Client: The target is arsenite methyltransferase, with this sequence: MFGIRKKALRAMSPGEIKEAVKAKYSRVAKEPCAPFNFPVGRDFALKVGYPEEILNTLPSSMYESFTGANNPQALAELKEGETVLDLGCGAGLDIYFYAKALGCQGRAYGLDISEDMVKKARINMEQAEIKNVEIKCGHSDRLPFTDNFFDVVASNGIYNLSPDKEAVMQEVYRVLKPGGRTVFCEIVLKEKAPKELKKNIDDWFRCIGGALSEEEFFSLMQKAGFKNIAIISKVRNARTGHPLAVCANARAYKP

The starting binder is this nanobody: QVQLQESGGGLVQAGGSLRLSCAASAADFSYYAMGWYRQAPGKERAAAAAAQPDGRTIAADSVKGRFTISRDNAKNTVYLQMNSLKPEDTAVYYCAALFFMYGGSEYWGQGTQVTVSS

Predicted complex (target, then binder):
């Protein structure tokens, strides 16, 4: 009930954090009309650069639950025929664009921890007549795919929601083909996170409680084995007003 | 801390109207997303409408065209105008405030009963 006091973030196990994230984002899927403490929906997608003309041709269910960090489409540089994973696919806005770019010879996969998001994404792809797509429910730190399967792993605001970012990066590296790439939009901090950001689960849902500094993020990617790690651009964080937060648009390669 | 106080509930006949108010004790009211939830007997609580900090509003499909949320930042108050009420709108209505910046929390009112008779 509404009187239930939220546990302090420090007292939560990794499993409890995952369940809280799942529950919050399942609400985004089921009740996009609810008030959230982070931006959701069409106006936010427009703010981060999704083209209005294209959104106008889509059913509202495609974009009403959108809550990514930025627009990763140009960053991915997809080629027809590639195999792509959208990690944290939500209701499917990004994977729609990926599947279109890949053409009939390519294939897009989506993964989300929320079964409600997965169900919504599947319906959205059926309604949009997208046939080169498969959407799974699962965890980002234990991907249900074999080694060396994807040309590209893309993500849009997923790392900061994970309590074990090293495991996520190791899994992304594992499922990428040699020579493959990961591309992502993510909130990073200009310096190490202040302690107060690690106290409140609501800041976790805003993708700043789990955020790393740029240096910490880069070091973690190097540990996983990525090479040619590049921040292509940094833009103002559209999700929160924290003075340390920026959105990094990045790419890295598996040698 | 934010305290929320709902008012304006009551008994009304089908087809009638009610206006709910929610007064908030918040220094930075304009930084809150405001919303109304409702819980009908035997059902889960469901979102009815929300007003974002920038003034944009969203309503659930079940109430679109009948319910209008609005906010008055000068009075720290959010409203729900409910028209063309139906018996299925009978529920306890809760006001909610969710801080859009860092460091904040979510807050809930105690609820106000709306009963729509046939």
């Amino acid at each position: 009930m509404f009187g239930i006091r939220k546990k302090a973030l420090r007292a939560m196990s990794p499993g409890e954090i995952k369940e809280a994230v799942k529950a919050k984002y399942s609400r985004v899927a089921k009740e996009p009309c609810a008030p959230f403490n982070f931006p959701v929906g069409r106006d936010f997608a427009l703010k981060v650069g999704y083209p209005e003309e294209i959104l106008n041709t889509l059913p509202s269910s495609m974009y009403e639950s959108f809550t990514g960090a930025n627009n990763p489409q140009a960053l991915a540089e997809l080629k027809e025929g590639e195999t792509v994973l959208d990690l944290g696919c939500g209701a499917g806005l990004d994977i729609y664009f990926y599947a279109k770019a890949l053409g009939c010879q390519g294939r897009a996969y989506g993964l989300d921890i929320s079964e409600d998001m997965v169900k919504k994404a599947r319906i959205n792809m059926e309604q949009a007549e997208i046939k080169n797509v498969e959407i799974k429910c699962g965890h980002s730190d234990r991907l249900p795919f074999t080694d060396n399967f994807f040309d590209v792993v893309a993500s849009n605001g997923i790392y900061n929601l994970s309590p074990d970012k090293e495991a996520v990066m190791q899994e992304v590296y594992r499922v990428l083909k040699p020579g493959g790439r990961t591309v992502f939009c993510e909130i990073v901090l200009k310096e190490k996170a202040p302690k107060e950001l690690k106290k409140n689960i609501d800041d976790w849902f805003r993708c700043i409680g789990g955020a790393l500094s740029e240096e910490e993020f880069f070091s973690l990617m190097q540990k996983a084995g990525f090479k040619n790690i590049a921040i292509i651009s940094k833009v103002r964080n559209a999700r929160t007003g924290h003075p340390l937060a920026v959105c990094a648009n990045a790419r890295a390669y598996k040698p | 801390q934010v305290q929320l106080q709902e008012s304006g509930g009551g008994l009304v006949q089908a087809g009638g109207s009610l206006r709910l108010s929610c007064a908030a004790s918040a220094a930075d009211f304009s930084y809150y997303a405001m919303g109304w939830y409702r819980q009908a007997p035997g059902k889960e609580r469901a979102a009815a409408a929300a007003a974002q900090p920038d003034g944009r509003t969203i309503a659930a499909d079940s109430v679109k065209g009948r319910f209008t949320i609005s906010r008055d930042n000068a009075k720290n108050t959010v409203y729900l105008q409910m028209n063309s009420l139906k018996p299925e709108d009978t529920a306890v209505y809760y006001c909610a405030a969710l801080f859009f910046m860092y460091g904040g929390s979510e807050y809930w009112g105690q609820g106000t009963q709306v009963t729509v008779s046939s």

Consultant: Every structure and binding effect discussed here is predicted by computation, not measured in a laboratory.

Client: Numbering sequentially along each chain, what does p.Phe99Tyr in the binder's CDR3 do? The backbone of Phe99 hydrogen-bonds to target Arg206.

Consultant: Predicted binding is improved, and this variant becomes the incumbent, the design to beat. Tyr99 keeps the backbone bond, while binder Tyr37 loses a hydrogen bond to target Arg27. The added hydroxyl finds no target partner, so the contacts leave the gain unexplained.

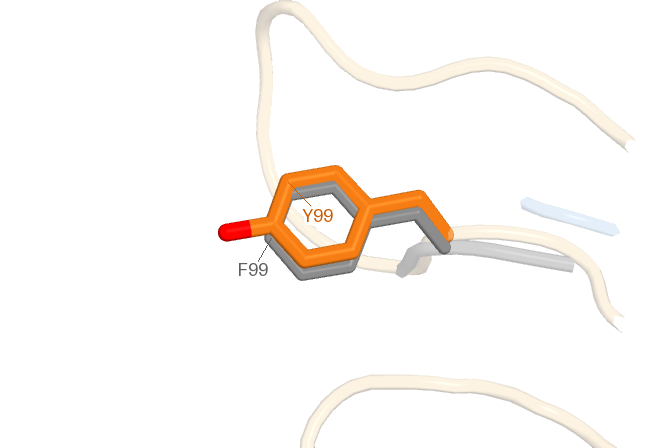
The p.Phe99Tyr site, with the old side chain gray and the new one orange; target residues, blue in these close-ups, are too distant to appear here. These views use one predicted model apiece and draw its polar contacts as dashes; some don't hold up in repeat predictions, and the text doesn't count them.

Client: In CDR2, Arg56 lies against target Asp43 and forms a salt bridge with it. What about p.Arg56Ile?

Consultant: Predicted binding is unchanged, so the incumbent stays. Isoleucine still touches Asp43 but cannot pair with its charge, which suggests the salt bridge is dispensable.

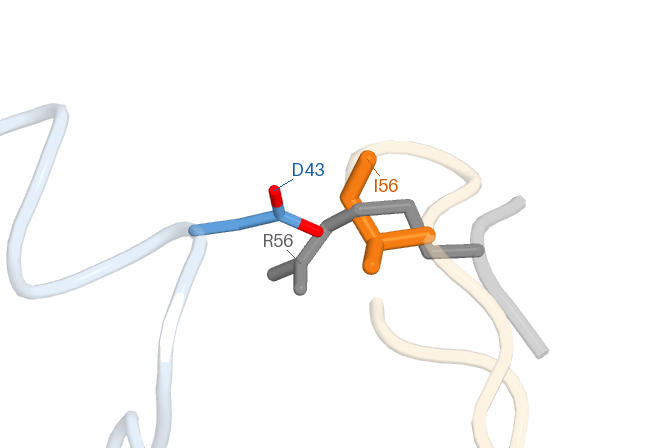
The p.Arg56Ile replacement with target Asp43.

Client: Binder Gly35, in CDR1, only grazes the target's Pro35. How does p.Gly35Glu fare?

Consultant: It is strongly disfavored by the calculation, and no reliable complex emerges. There is probably little room for a side chain here, and a charge would be costly to bury beside proline.

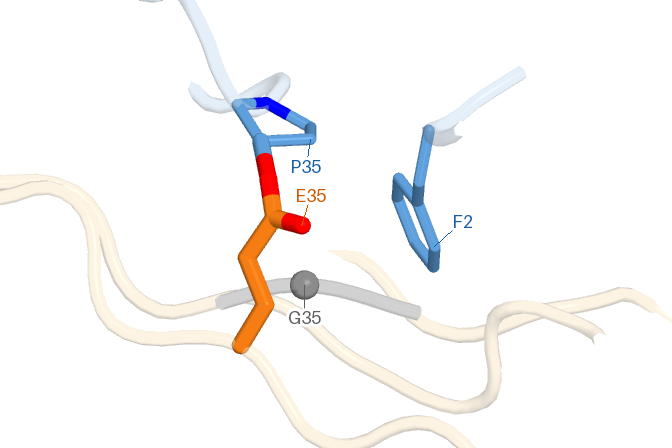
The p.Gly35Glu replacement with target Phe2 and Pro35.

Client: Tyr102 in CDR3 rests against target Leu197, Gly241, His242 and Pro243. What happens with p.Tyr102Trp?

Consultant: The replacement is predicted to be tolerated, with no gain, and is not kept. Tryptophan meets the same residues, so either aromatic ring seems able to cover this patch.

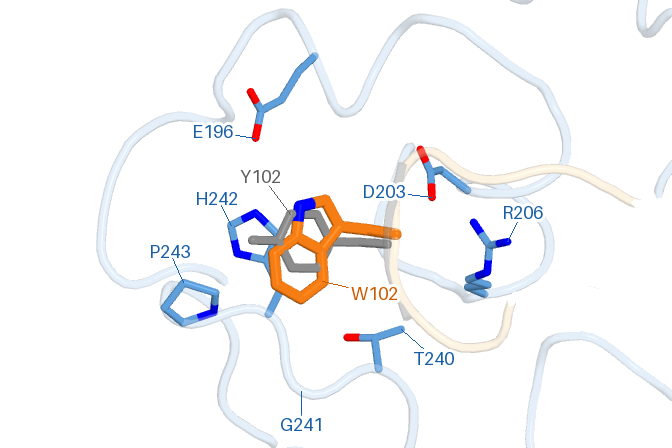
The p.Tyr102Trp replacement amid target residues including Gly241, His242 and Pro243.

Client: And p.Met101Phe? Met101 touches target Gly241, and its backbone hydrogen-bonds to target Arg206.

Consultant: This variant is predicted to bind about as well as the incumbent, which stays. Both contacts persist, and binder Tyr37 regains its bond to target Arg27. The ring apparently offers nothing that methionine lacks.

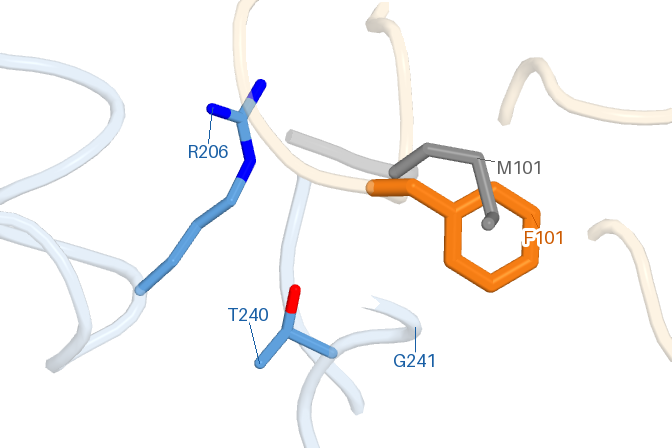
The p.Met101Phe replacement with target Arg206, Thr240 and Gly241.

Client: Ile58 in CDR2 sits against target Cys33. What does p.Ile58Val do?

Consultant: It is predicted to bind better and becomes the incumbent. Valine keeps the Cys33 contact with one carbon fewer. In the framework, Tyr37 recovers its bond to target Arg27, and Arg45 loses contact with target Phe2. The smaller side chain may let the surfaces settle together more comfortably.

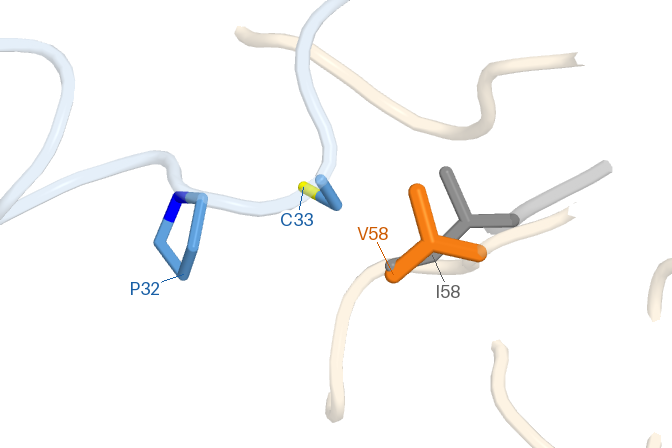
The p.Ile58Val replacement with target Pro32 and Cys33.

Client: What about p.Gly35Pro, at the binder glycine that skims target Pro35?

Consultant: Predicted binding is sharply reduced, with no dependable placement on the target. Proline is uncharged, so crowding or strain on the nanobody's backbone is the likelier cause.

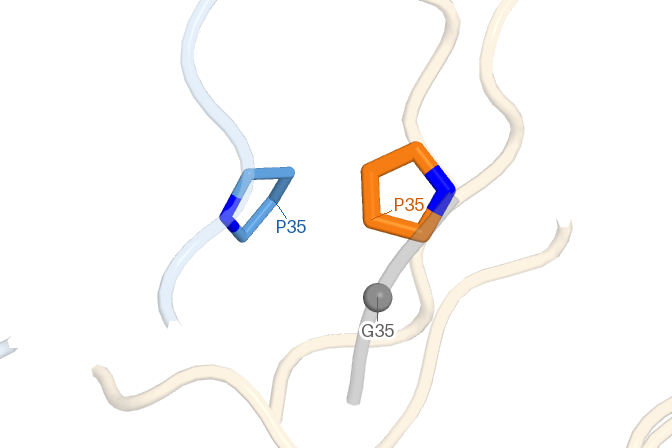
The p.Gly35Pro replacement with the target's own Pro35.

Client: Suppose p.Val58Met and p.Tyr102Leu come together. Val58 touches target Cys33, and Tyr102 covers target Gly241, His242 and Pro243.

Consultant: The pair is predicted to be very damaging. Met58 reaches target Pro32 as well as Cys33, while Leu102 meets target Leu197, Asp203 and His242, leaving Gly241 and Pro243. Binder Arg56 loses its salt bridge, Met101 loses its Gly241 contact, and Phe100 replaces Tyr99 in bonding to target Arg206. Extra length at 58 or the missing ring at 102 could be responsible, but their effects cannot be separated.

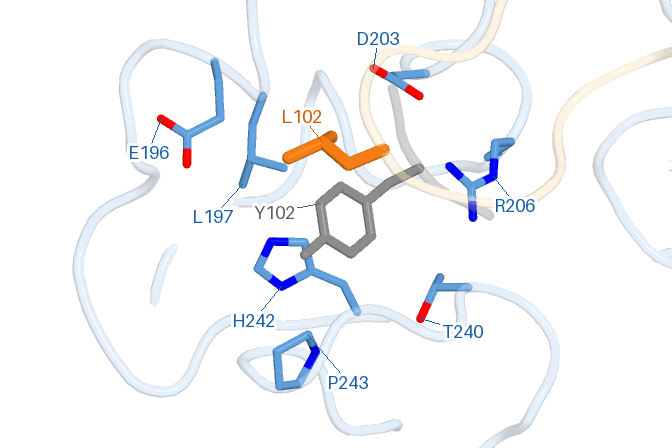
The p.Tyr102Leu replacement amid target residues including Leu197, Asp203 and His242.

Client: Glu106 in CDR3 has no consistent target contact in the incumbent. How does p.Glu106Asp do?

Consultant: It is predicted to diminish binding greatly. Asp106 forms a salt bridge with target Lys6 but also lies near the negative target Asp202, and binder Arg45 regains target Phe2. Repulsion might contribute, yet glutamate has those same neighbors in the starting design, so the contacts do not readily explain the loss.

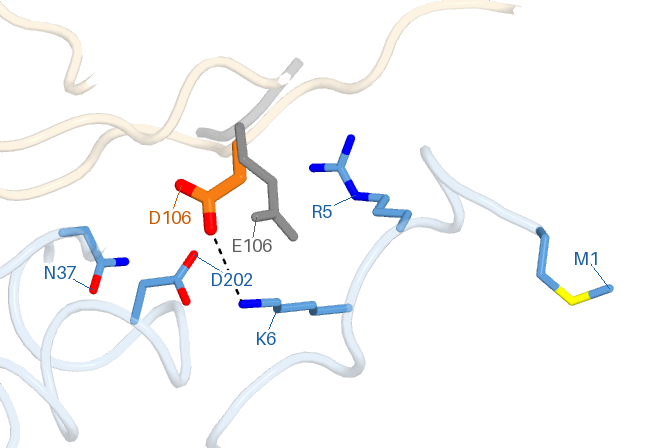
The p.Glu106Asp replacement amid target residues including Lys6 and Asp202.

Client: Phe100 in CDR3 nestles against target Asn37, Phe38 and Pro39. What about p.Phe100Arg?

Consultant: The calculation strongly disfavors it and gives no trustworthy binding arrangement. This largely nonpolar patch probably needs the ring, and arginine would also bring positive charge near target Arg206.

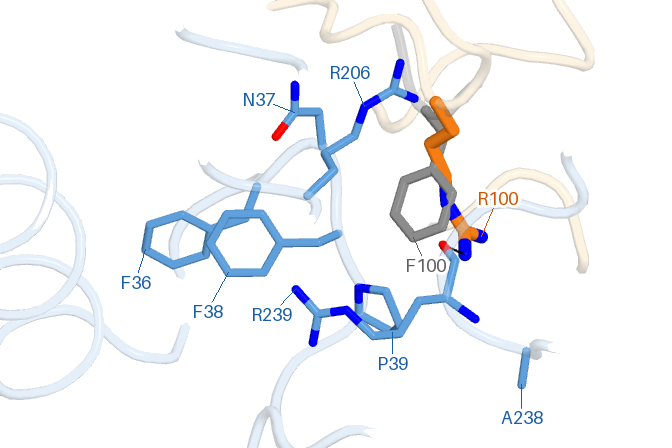
The p.Phe100Arg replacement amid target residues including Asn37, Phe38, Pro39 and Arg206.

Client: What does p.Val58Trp do to the binder's contact with target Cys33?

Consultant: This variant is predicted to bind far worse, and its position on the target is uncertain. Tryptophan is probably too bulky for a site where valine outperforms even isoleucine.

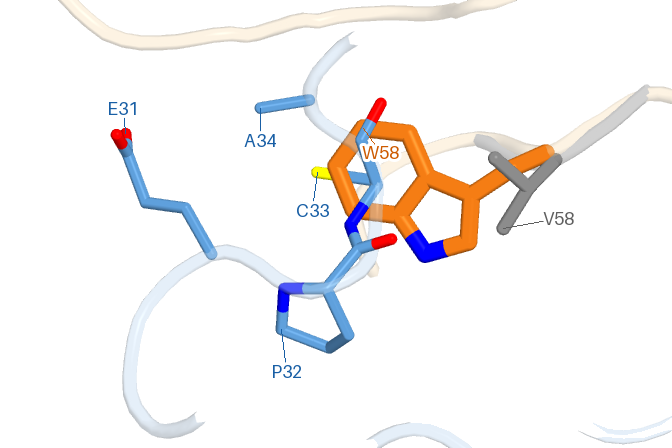
The p.Val58Trp variant overlaid on the incumbent's pose, with target Glu31, Pro32, Cys33 and Ala34.

Client: Gln52 in CDR2 makes only glancing contact with target Val40. What happens with p.Gln52Lys?

Consultant: It is predicted to boost binding and is carried forward. Lysine hydrogen-bonds to the Val40 backbone, although binder Tyr37 loses its bond to target Arg27. The longer reach probably helps, and a positive charge suits the nearby target Asp43.

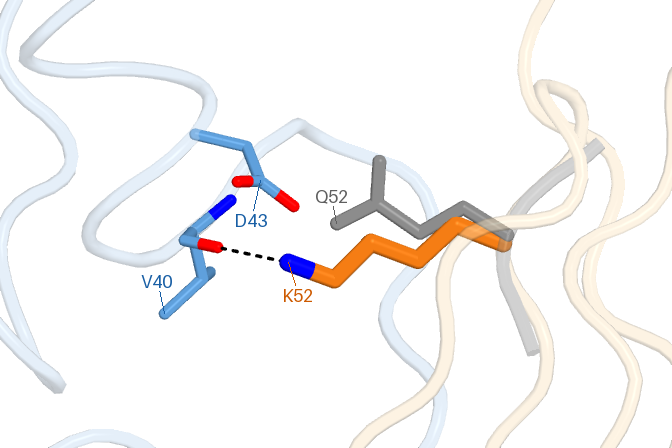
The p.Gln52Lys replacement with target Val40 and Asp43.

Client: And p.Ala50Gly in CDR2? Ala50 touches target Ala34 and Pro35, and shares a backbone-to-backbone hydrogen bond with target Cys33.

Consultant: Predicted binding is reduced, so alanine stays. The hydrogen bond survives, but the Ala34 and Pro35 contacts go. Binder Ala33 now meets Pro35, while binder Ala47 loses Cys33. The methyl group likely fills a small nonpolar gap.

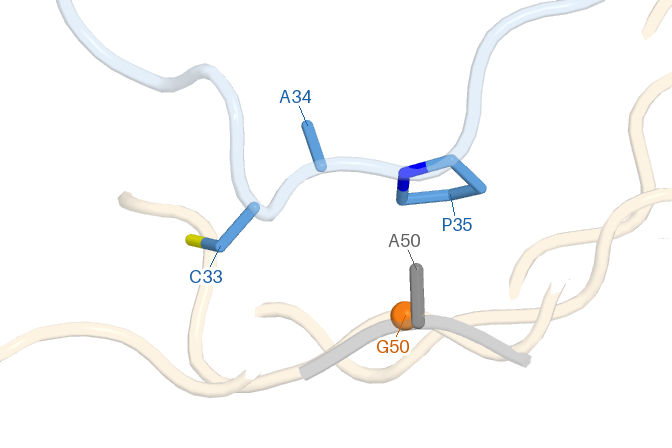
The p.Ala50Gly replacement with target Cys33, Ala34 and Pro35.

Client: The backbone of Gly103 in CDR3 hydrogen-bonds to target Asp203. How does p.Gly103Leu fare?

Consultant: The calculation goes heavily against it, yielding no credible complex. Glycine probably lets the loop approach closely, or bend in a way that a side chain obstructs.

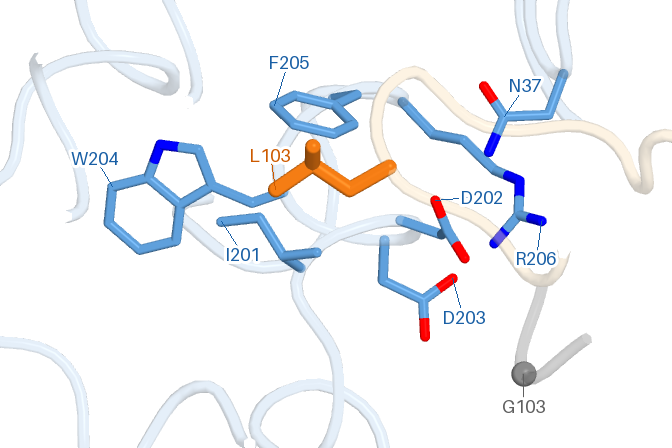
The p.Gly103Leu variant overlaid on the incumbent's pose, amid target residues including Asp202, Asp203 and Arg206.

Client: What about p.Arg56His with p.Met101Pro? Arg56 has its salt bridge to target Asp43, while Met101 touches target Gly241 and bonds to target Arg206 through its backbone.

Consultant: Together they are predicted to be advantageous, and both enter the incumbent. His56 lies against Asp43 and hydrogen-bonds to it. Pro101 only brushes target Arg206, Thr240 and Gly241. Backbone bonds to Arg206 now come from binder Phe100 and Gly103 in place of residues 101 and Gly104, and binder Ala50 loses target Ala34. Proline may stiffen the loop in a useful shape, but neither replacement can be credited alone.

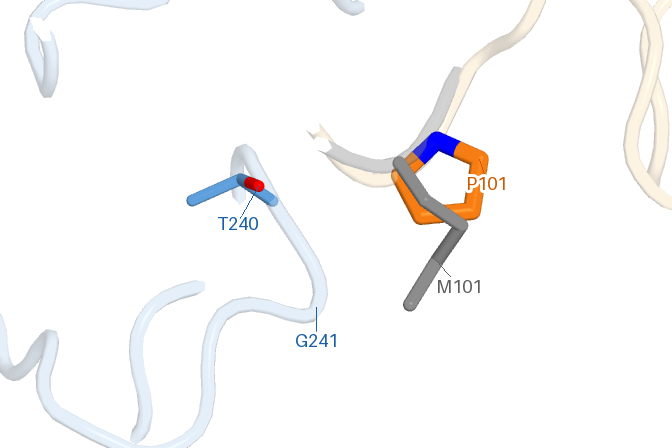
The p.Met101Pro replacement with target Thr240 and Gly241.

Client: What does p.Gly35Leu do, where the binder's glycine lightly touches target Pro35?

Consultant: It is predicted to be severely damaging, and no convincing docked structure results. Charged, cyclic and now branched nonpolar side chains all fare badly here, which points to a lack of space.

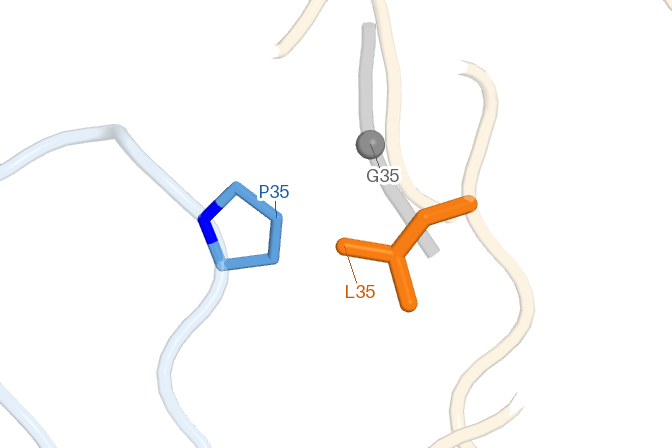
The p.Gly35Leu replacement with target Pro35.

Client: And p.Gly103Arg? The backbone of Gly103 now bonds to both target Asp203 and Arg206.

Consultant: Predicted binding falls steeply, with no reliable binding mode. Arginine could in principle pair with Asp203, yet it fares as poorly as leucine, suggesting that glycine's size or flexibility is what matters.

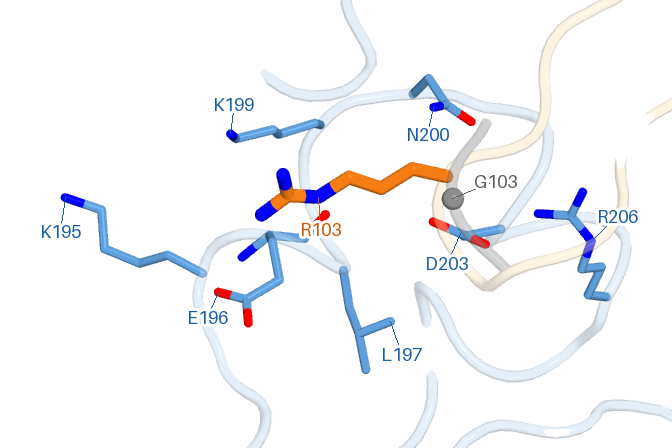
The p.Gly103Arg variant overlaid on the incumbent's pose, amid target residues including Asn200, Asp203 and Arg206.

Client: Which design is best overall?

Consultant: The one carrying p.Gln52Lys, p.Arg56His, p.Ile58Val, p.Phe99Tyr and p.Met101Pro. It is predicted to bind far better than the start, with a confidently modelled interface in which Lys52 also forms a salt bridge with target Asp43. Its sequence is: QVQLQESGGGLVQAGGSLRLSCAASAADFSYYAMGWYRQAPGKERAAAAAAKPDGHTVAADSVKGRFTISRDNAKNTVYLQMNSLKPEDTAVYYCAALYFPYGGSEYWGQGTQVTVSS

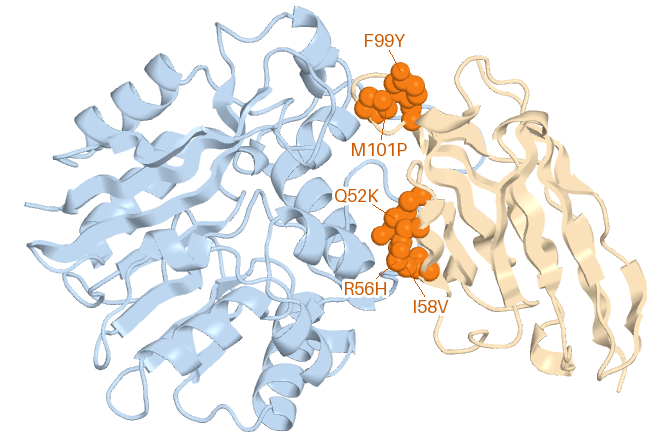
The whole final complex, with the target pale blue, the binder pale orange and the side chains that differ from the start as orange spheres.

Client: So what does this target want from a binder?

Consultant: The predictions favor a close fit along the target loop from Glu31 to Val40. That means small residues on the binder: glycine at 35, alanine at 50 and valine at 58, with the aromatic Phe100 against target Asn37 to Pro39. Binder Tyr37, Ala47 and Leu98 also line this loop, and Arg45, Tyr94 and Trp108 meet target Phe2, though none of these is varied.

Near target Val40 and Asp43, the predictions favor lysine at 52, while 56 need not be charged. In CDR3, they favor tyrosine at 99, glycine at 103 and a backbone able to bond to target Asn200, Asp203 and Arg206. Either tyrosine or tryptophan at 102 covers target Gly241 to Pro243. Position 101 is permissive, with proline favored in combination with His56.

They disfavor adding side chains at 35 or 103, a bulky ring at 58, arginine at 100, removing the methyl at 50, and shortening Glu106 to aspartate.